User: The target is a SKI/SNO/DAC domain-containing protein, with this sequence: MQAPIMHPSASSSNHVQLIEYRGAQVAAFNVEGRGALICLPQAFELFLKHFVGGLHTVYTKLKRLEIQPVVCNVEQVRILRGLGAIQPGVNRCKLIAPREFDILYADCTTSR

The starting minibinder is: QEETLEEKYDRMLRKWKRMFKRDPRKFKRKAREMKRYYKNRDEDMLEIMEQFAAENGIAFYDD

The two are predicted to dock like this:
Amino acid sequence: MQAPIMHPSASSSNHVQLIEYRGAQVAAFNVEGRGALICLPQAFELFLKHFVGGLHTVYTKLKRLEIQPVVCNVEQVRILRGLGAIQPGVNRCKLIAPREFDILYADCTTSR
Amino acid sequence: QEETLEEKYDRMLRKWKRMFKRDPRKFKRKAREMKRYYKNRDEDMLEIMEQFAAENGIAFYDD
């Protein structure tokens, strides 16, 4: 990130990559200062949907865990939609670090 | 007494399911109004609504 002037520099790449995570290929974007962050709805569908009732539960758990996902920009959303990582007609998506998703996963699968 | 965030989302999802079942076209009109209301107020609510709509074959593209 460059020093601020009138307008913040773009802090994330719109270049999507597929990374190996927990045995699957997951869409990710590099975010300056955070590394490669994975598509949260995609990771939920692949790894958590059988343990929690929906994405809304994921978001309330993340708040409790004090994990702040990164909000996708419009172009990132369009790219993810085109890849099928998120459903058609979805205009909003969040990115999460694999380490942060690991924390969420542990909470969902071992918490009582 | 005080409703948790998860309880609020669950209540809204039940309301949307009922509305969609009764009148999908009315749901579409109300969803557009809700998008305007929650924009910059509760973006997570909008994402959850969009997921529900998409699961039921309704797309609300902003672009």
């Amino acid at each position: 990130m460059q020093a601020p002037i009138m307008h913040p520099s773009a802090s994330s790449s719109n270049h999507v990559q597929l990374i190996e995570y927990r045995g699957a290929q997951v869409a990710a974007f590099n975010v300056e200062g955070r590394g490669a962050l994975i598509c949260l709805p995609q990771a939920f569908e692949l790894f958590l949907k059988h343990f929690v009732g929906g994405l809304h539960t994921v978001y309330t758990k993340l708040k409790r865990l004090e994990i702040q996902p990164v909000v996708c920009n419009v172009e990132q959303v369009r790219i993810l939609r085109g890849l099928g990582a998120i459903q058609p007609g979805v205009n909003r998506c969040k990115l999460i670090a694999p380490r942060e998703f690991d924390i969420l996963y542990a909470d969902c699968t071992t918490s009582r | 007494q005080e409703e948790t965030l998860e309880e609020k989302y669950d209540r809204m999802l039940r309301k949307w399911k009922r509305m969609f079942k009764r009148d999908p076209r009315k749901f579409k009109r109300k969803a557009r109004e809700m998008k305007r209301y929650y924009k910059n107020r509760d973006e997570d609510m909008l994402e959850i609504m969009e997921q529900f709509a998409a699961e039921n074959g309704i797309a609300f593209y902003d672009d």

Where does it sit?

Model: Binder helix 1 lies against the helical target residues H56, T60 and K63. Binder helix 3 meets target H56 and Y59 and offers acidic side chains to target R92 and K94, while the binder's tail follows the target loop around G89 and N91. These structures, and every gain, loss or tie described here, are computed rather than measured.

User: Does L13A do anything to binding at all?

Model: Yes, it is predicted to weaken it greatly. Binder L13, in helix 1, rests against target H56, and with alanine the binder cannot be placed reliably. A methyl group is probably too small to support the histidine ring. The starting design remains the incumbent, the best so far, against which the next step is judged.

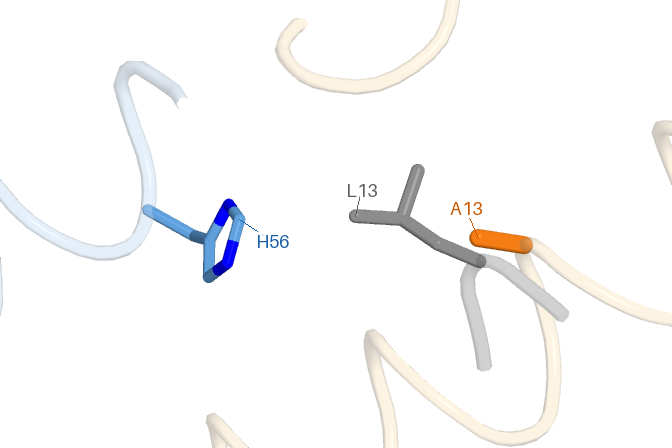
L13A beside target H56, with the old side chain gray, the new one orange and the target blue. In every panel, a dashed line is a polar contact in that particular model; the text goes by what most predictions agree on, which may be fewer bonds.

User: Is F20I expected to be affinity-enhancing or affinity-reducing?

Model: Expected to be enhancing, so it joins the incumbent. Neither residue at this helix 1 position keeps a steady hold on the target. Elsewhere, binder E47 gains contact with target L55, and binder D63 loses its salt bridge to target R78. These shifts do not clearly explain the gain.

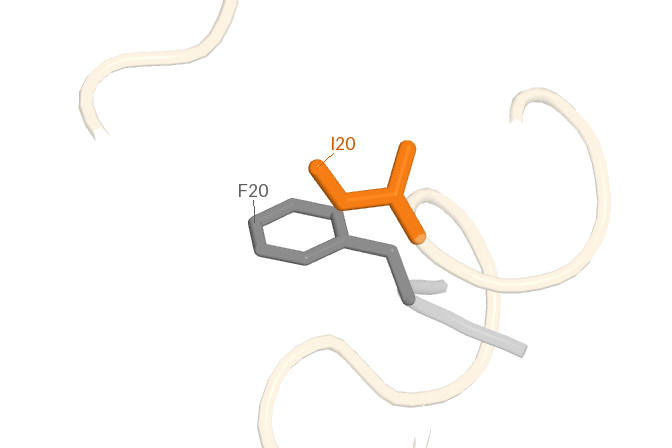
F20I, with no target residue near enough to be drawn.

User: Classify D10E as affinity-enhancing, affinity-reducing, or neutral.

Model: Affinity-enhancing in the prediction, and carried forward. In helix 1, binder D10 hydrogen-bonds to target H56, whereas E10 lies against it. Glutamate keeps the charge and adds a methylene, which may let it fit more comfortably along the ring.

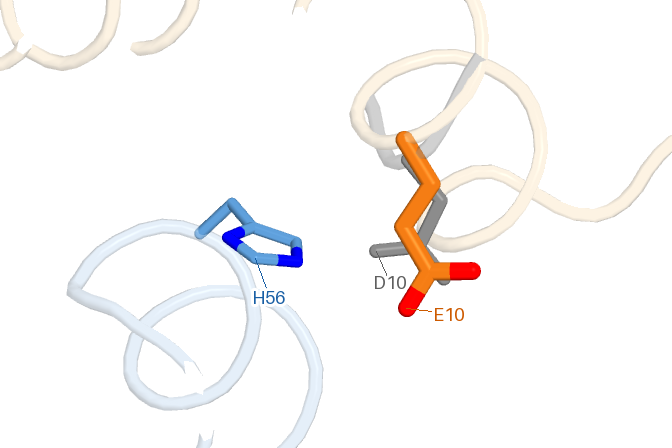
D10E beside target H56.

User: Does E10Q/L13A change binding?

Model: Yes, predicted binding falls sharply. Binder Q10 only grazes target H56, A13 still touches it, and binder D44 loses its salt bridge to target K63. Losing the leucine is a plausible cause, given the first step, but this pair does not separate the two substitutions.

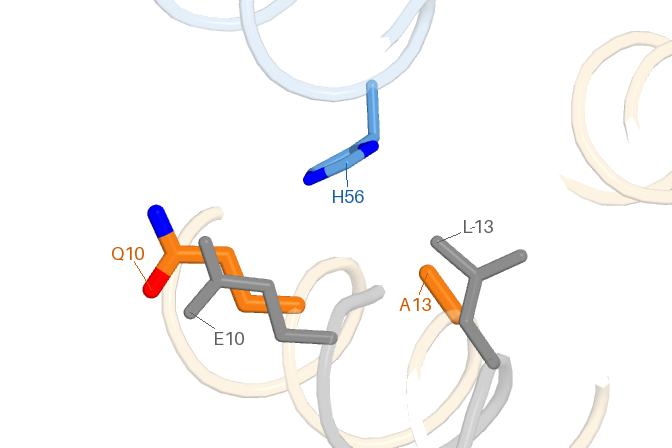
E10Q/L13A with target H56.

User: Should I48T be expected to enhance or reduce affinity?

Model: It is expected to reduce it greatly. Binder I48, in helix 3, nestles against target H56 and Y59, while threonine keeps only a faint contact with H56. The smaller, polar side chain probably leaves these rings poorly covered.

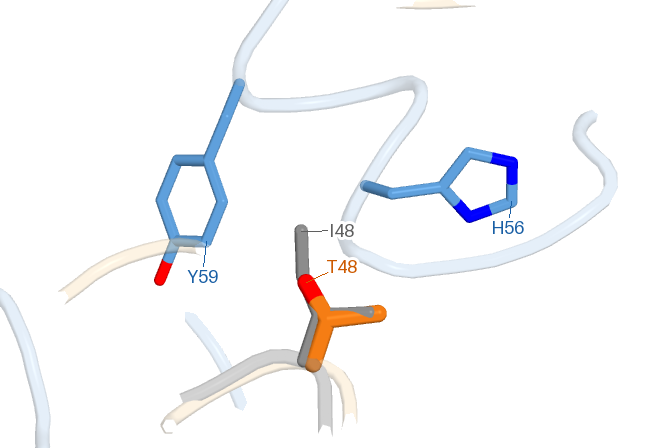
I48T with target H56 and Y59.

User: How would you classify L46W?

Model: As strongly affinity-reducing in the prediction. Both leucine and tryptophan lean on target R92 from helix 3, but the surroundings shift. Binder E50 loses its salt bridge to R92 as binder E47 gains one, and binder Y61 leaves target R81. The bulky indole may disturb the arrangement around the arginine.

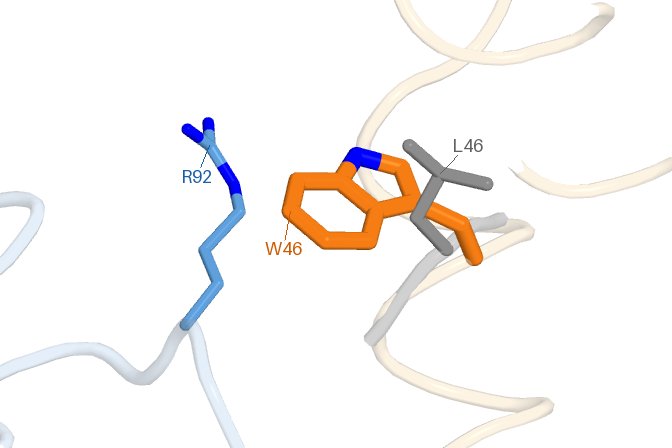
L46W beside target R92.

User: Does A59I/Y61F do anything to binding?

Model: Not really, it is predicted to be neutral, and the incumbent stays. In the binder's tail, I59 sits against target P88, which alanine only brushes. Binder F61 gives up the tyrosine's contacts with target R81, P88 and G89, including a hydrogen bond to the G89 backbone. A gain and a loss may cancel, or neither may matter much.

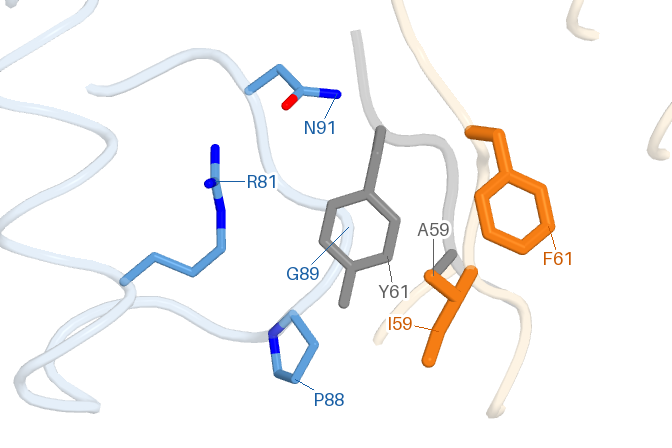
A59I/Y61F with target R81, P88, G89 and N91.

User: Is E10R expected to be enhancing or reducing?

Model: Expected to be reducing. Binder E10 lies against target H56, whereas arginine hardly meets it. A long, positive side chain seems a poorer partner for this histidine, though length and charge change together here.

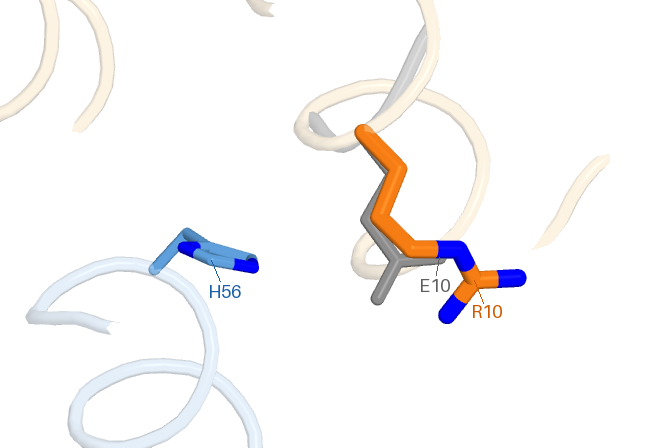
E10R beside target H56.

User: Classify the E47D/Q51F variant.

Model: Predicted to be affinity-enhancing, and both helix 3 substitutions enter the incumbent. Binder D47 keeps the glutamate's hydrogen bond to target Y59 and salt bridge to target K94, drops its contact with target L55, and adds a salt bridge to target R92. Binder Q51 only skims target Q87 and V90, while F51 settles against target P41, F44, E45 and L55. Either the charge pairing or the aromatic cover could help, and this step cannot divide the credit.

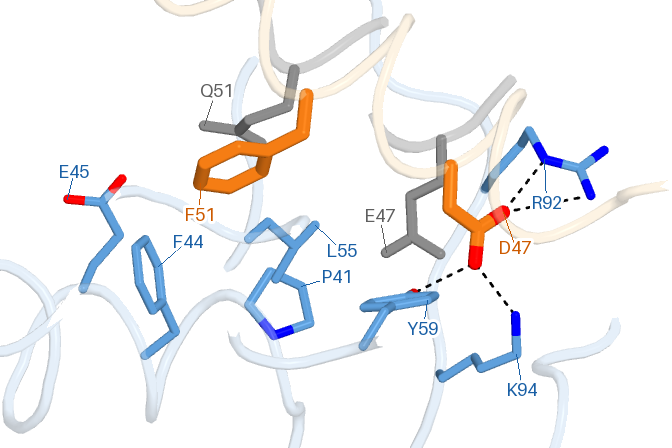
E47D/Q51F with target P41, F44, E45, L55, Y59, R92 and K94.

User: Does the reversal D47E affect binding?

Model: Yes, it weakens predicted binding, so D47 stays. Binder E47 still engages target Y59 and K94, but it lies along target R92 and C93 without the salt bridge to R92. Binder E43 also loses a backbone hydrogen bond with that arginine, although binder E50 gains a salt bridge to it. With binder F51 unchanged, aspartate itself is favored, perhaps because its shorter reach places the charge between the two basic residues.

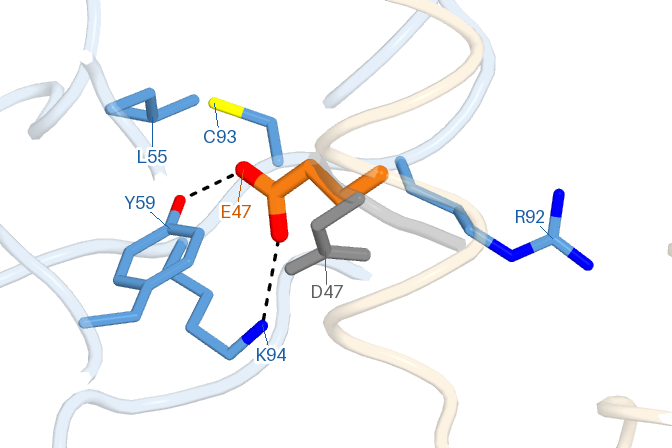
D47E with target L55, Y59, R92, C93 and K94.

User: Is L46E expected to raise or lower affinity?

Model: Expected to lower it. Binder E46 keeps the leucine's contact with target R92 and adds a salt bridge, but binder E43 loses its backbone hydrogen bond there. Another acid may crowd an already acidic stretch of the binder. Together with the tryptophan result, this suggests a preference for a medium-sized nonpolar residue.

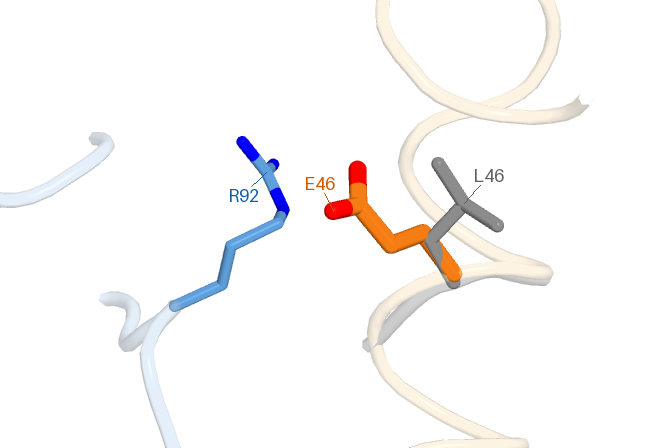
L46E beside target R92.

User: Which class does L13N/F51H fall into?

Model: Affinity-reducing, as modelled. Binder N13 still meets target H56, while binder H51 keeps target P41 and L55 but loses F44 and E45. Binder L5 also slips off target T60, and binder E6 loses hydrogen bonds to target T57 and T60. Both substitutions make nonpolar positions more polar, and neither can be blamed alone.

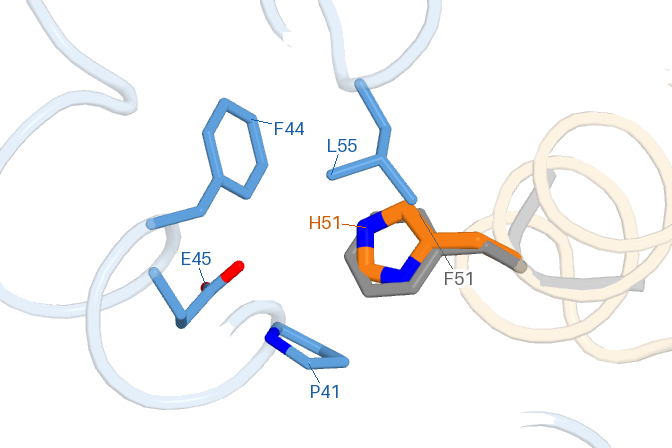
F51H with target P41, F44, E45 and L55.

User: Does E10G do anything to binding at all?

Model: Yes, it is predicted to weaken it. In this incumbent, binder E10 both touches and hydrogen-bonds to target H56, while glycine makes almost no contact. Its flexibility may also destabilize helix 1.

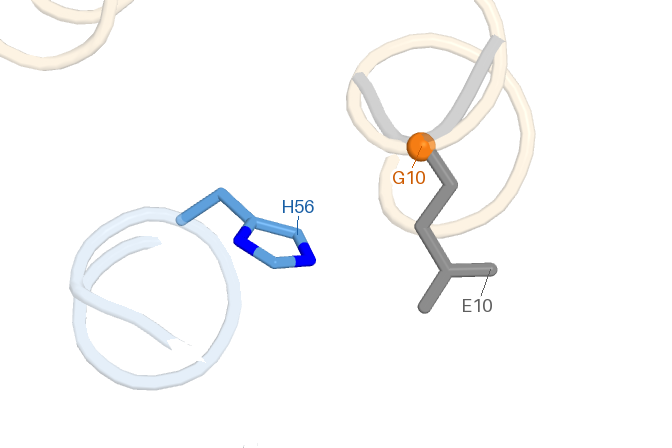
E10G beside target H56.

User: Is D44Y expected to be affinity-enhancing or affinity-reducing?

Model: Expected to be neither, so D44 stays. This helix 3 aspartate touches target Y59 and pairs with target K94. Tyrosine loses the salt bridge but spreads across target Y59, K63, P69 and K94, so broader contact may make up for the lost charge pair.

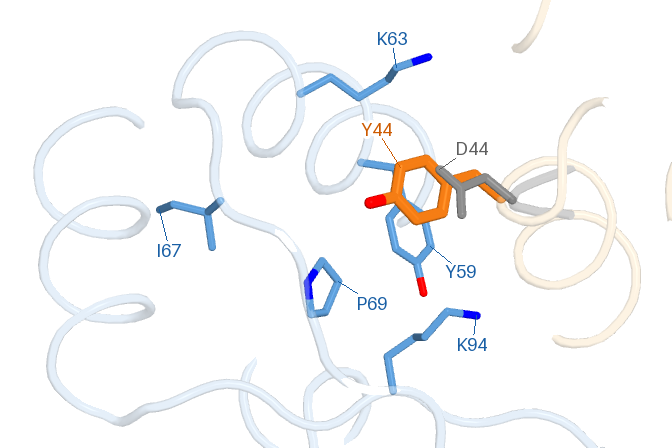
D44Y with target Y59, K63, I67, P69 and K94.

User: Classify F51N.

Model: Neutral in the prediction, and F51 is retained. Asparagine trades the ring's contacts with target P41, F44 and E45 for one with target V90, keeping target L55. The aromatic ring therefore looks dispensable. By inference, E47D is the likelier source of the earlier paired gain, and L13N a suspect in the paired loss, though histidine need not behave like asparagine.

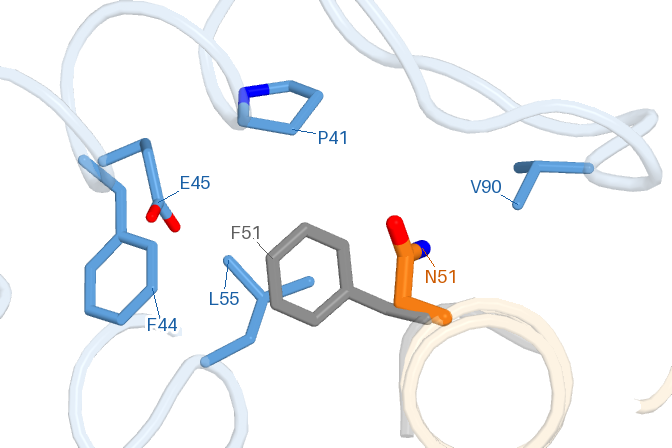
F51N with target P41, F44, E45, L55 and V90.

User: Does Y9L make a difference to binding?

Model: Yes, computed binding weakens. Binder Y9, in helix 1, spans target H56 and T60, but leucine reaches only H56. Binder L5 also loses contact with target K63, and binder E6 its hydrogen bond to T60. The broad ring may help seat this end of the helix.

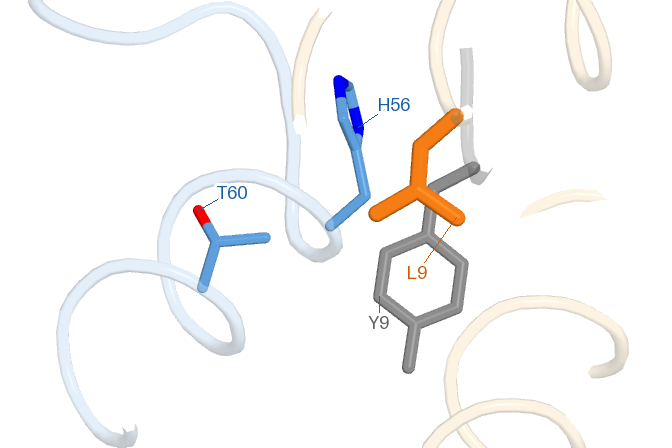
Y9L with target H56 and T60.

User: Is E10Q alone expected to enhance or reduce affinity?

Model: Expected to do neither, and E10 stays. Binder Q10 loses the hydrogen bond to target H56 and scarcely touches it, but binder E6 gains such a bond, possibly compensating. A negative charge at binder position 10 thus seems unnecessary, which points further toward L13A as the trouble in E10Q/L13A.

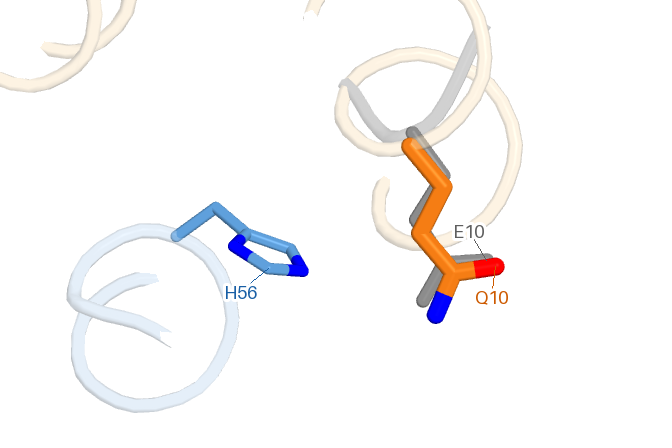
E10Q beside target H56.

User: Which design is best overall?

Model: The one carrying D10E/F20I/E47D/Q51F: QEETLEEKYERMLRKWKRMIKRDPRKFKRKAREMKRYYKNRDEDMLDIMEFFAAENGIAFYDD

It is predicted to bind far better than the start, and its interface is modelled with confidence.

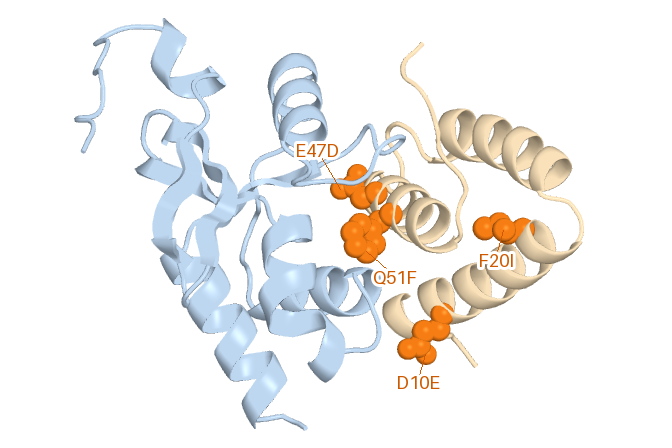
The whole final complex, with the target pale blue, the binder pale orange and the side chains of D10E/F20I/E47D/Q51F as orange spheres.

User: What does this target want from a binder?

Model: The predictions favor substantial nonpolar cover around target H56 and nearby Y59 and T60, supplied by binder Y9, L13 and I48. At binder position 10, they favor glutamate over aspartate, arginine and glycine, with glutamine about as good. Around target R92 and K94, they favor a short acid at binder position 47 beside leucine at 46. Isoleucine is preferred to phenylalanine at binder position 20, for reasons the contacts leave open.

There is more latitude at binder position 44, which accepts aspartate or tyrosine, and at 51, which accepts phenylalanine or asparagine. The tail also tolerates A59I/Y61F. The predictions argue against shrinking binder residues 9, 13 or 48, lengthening the acid at 47, or placing a bulky ring or another acid at 46.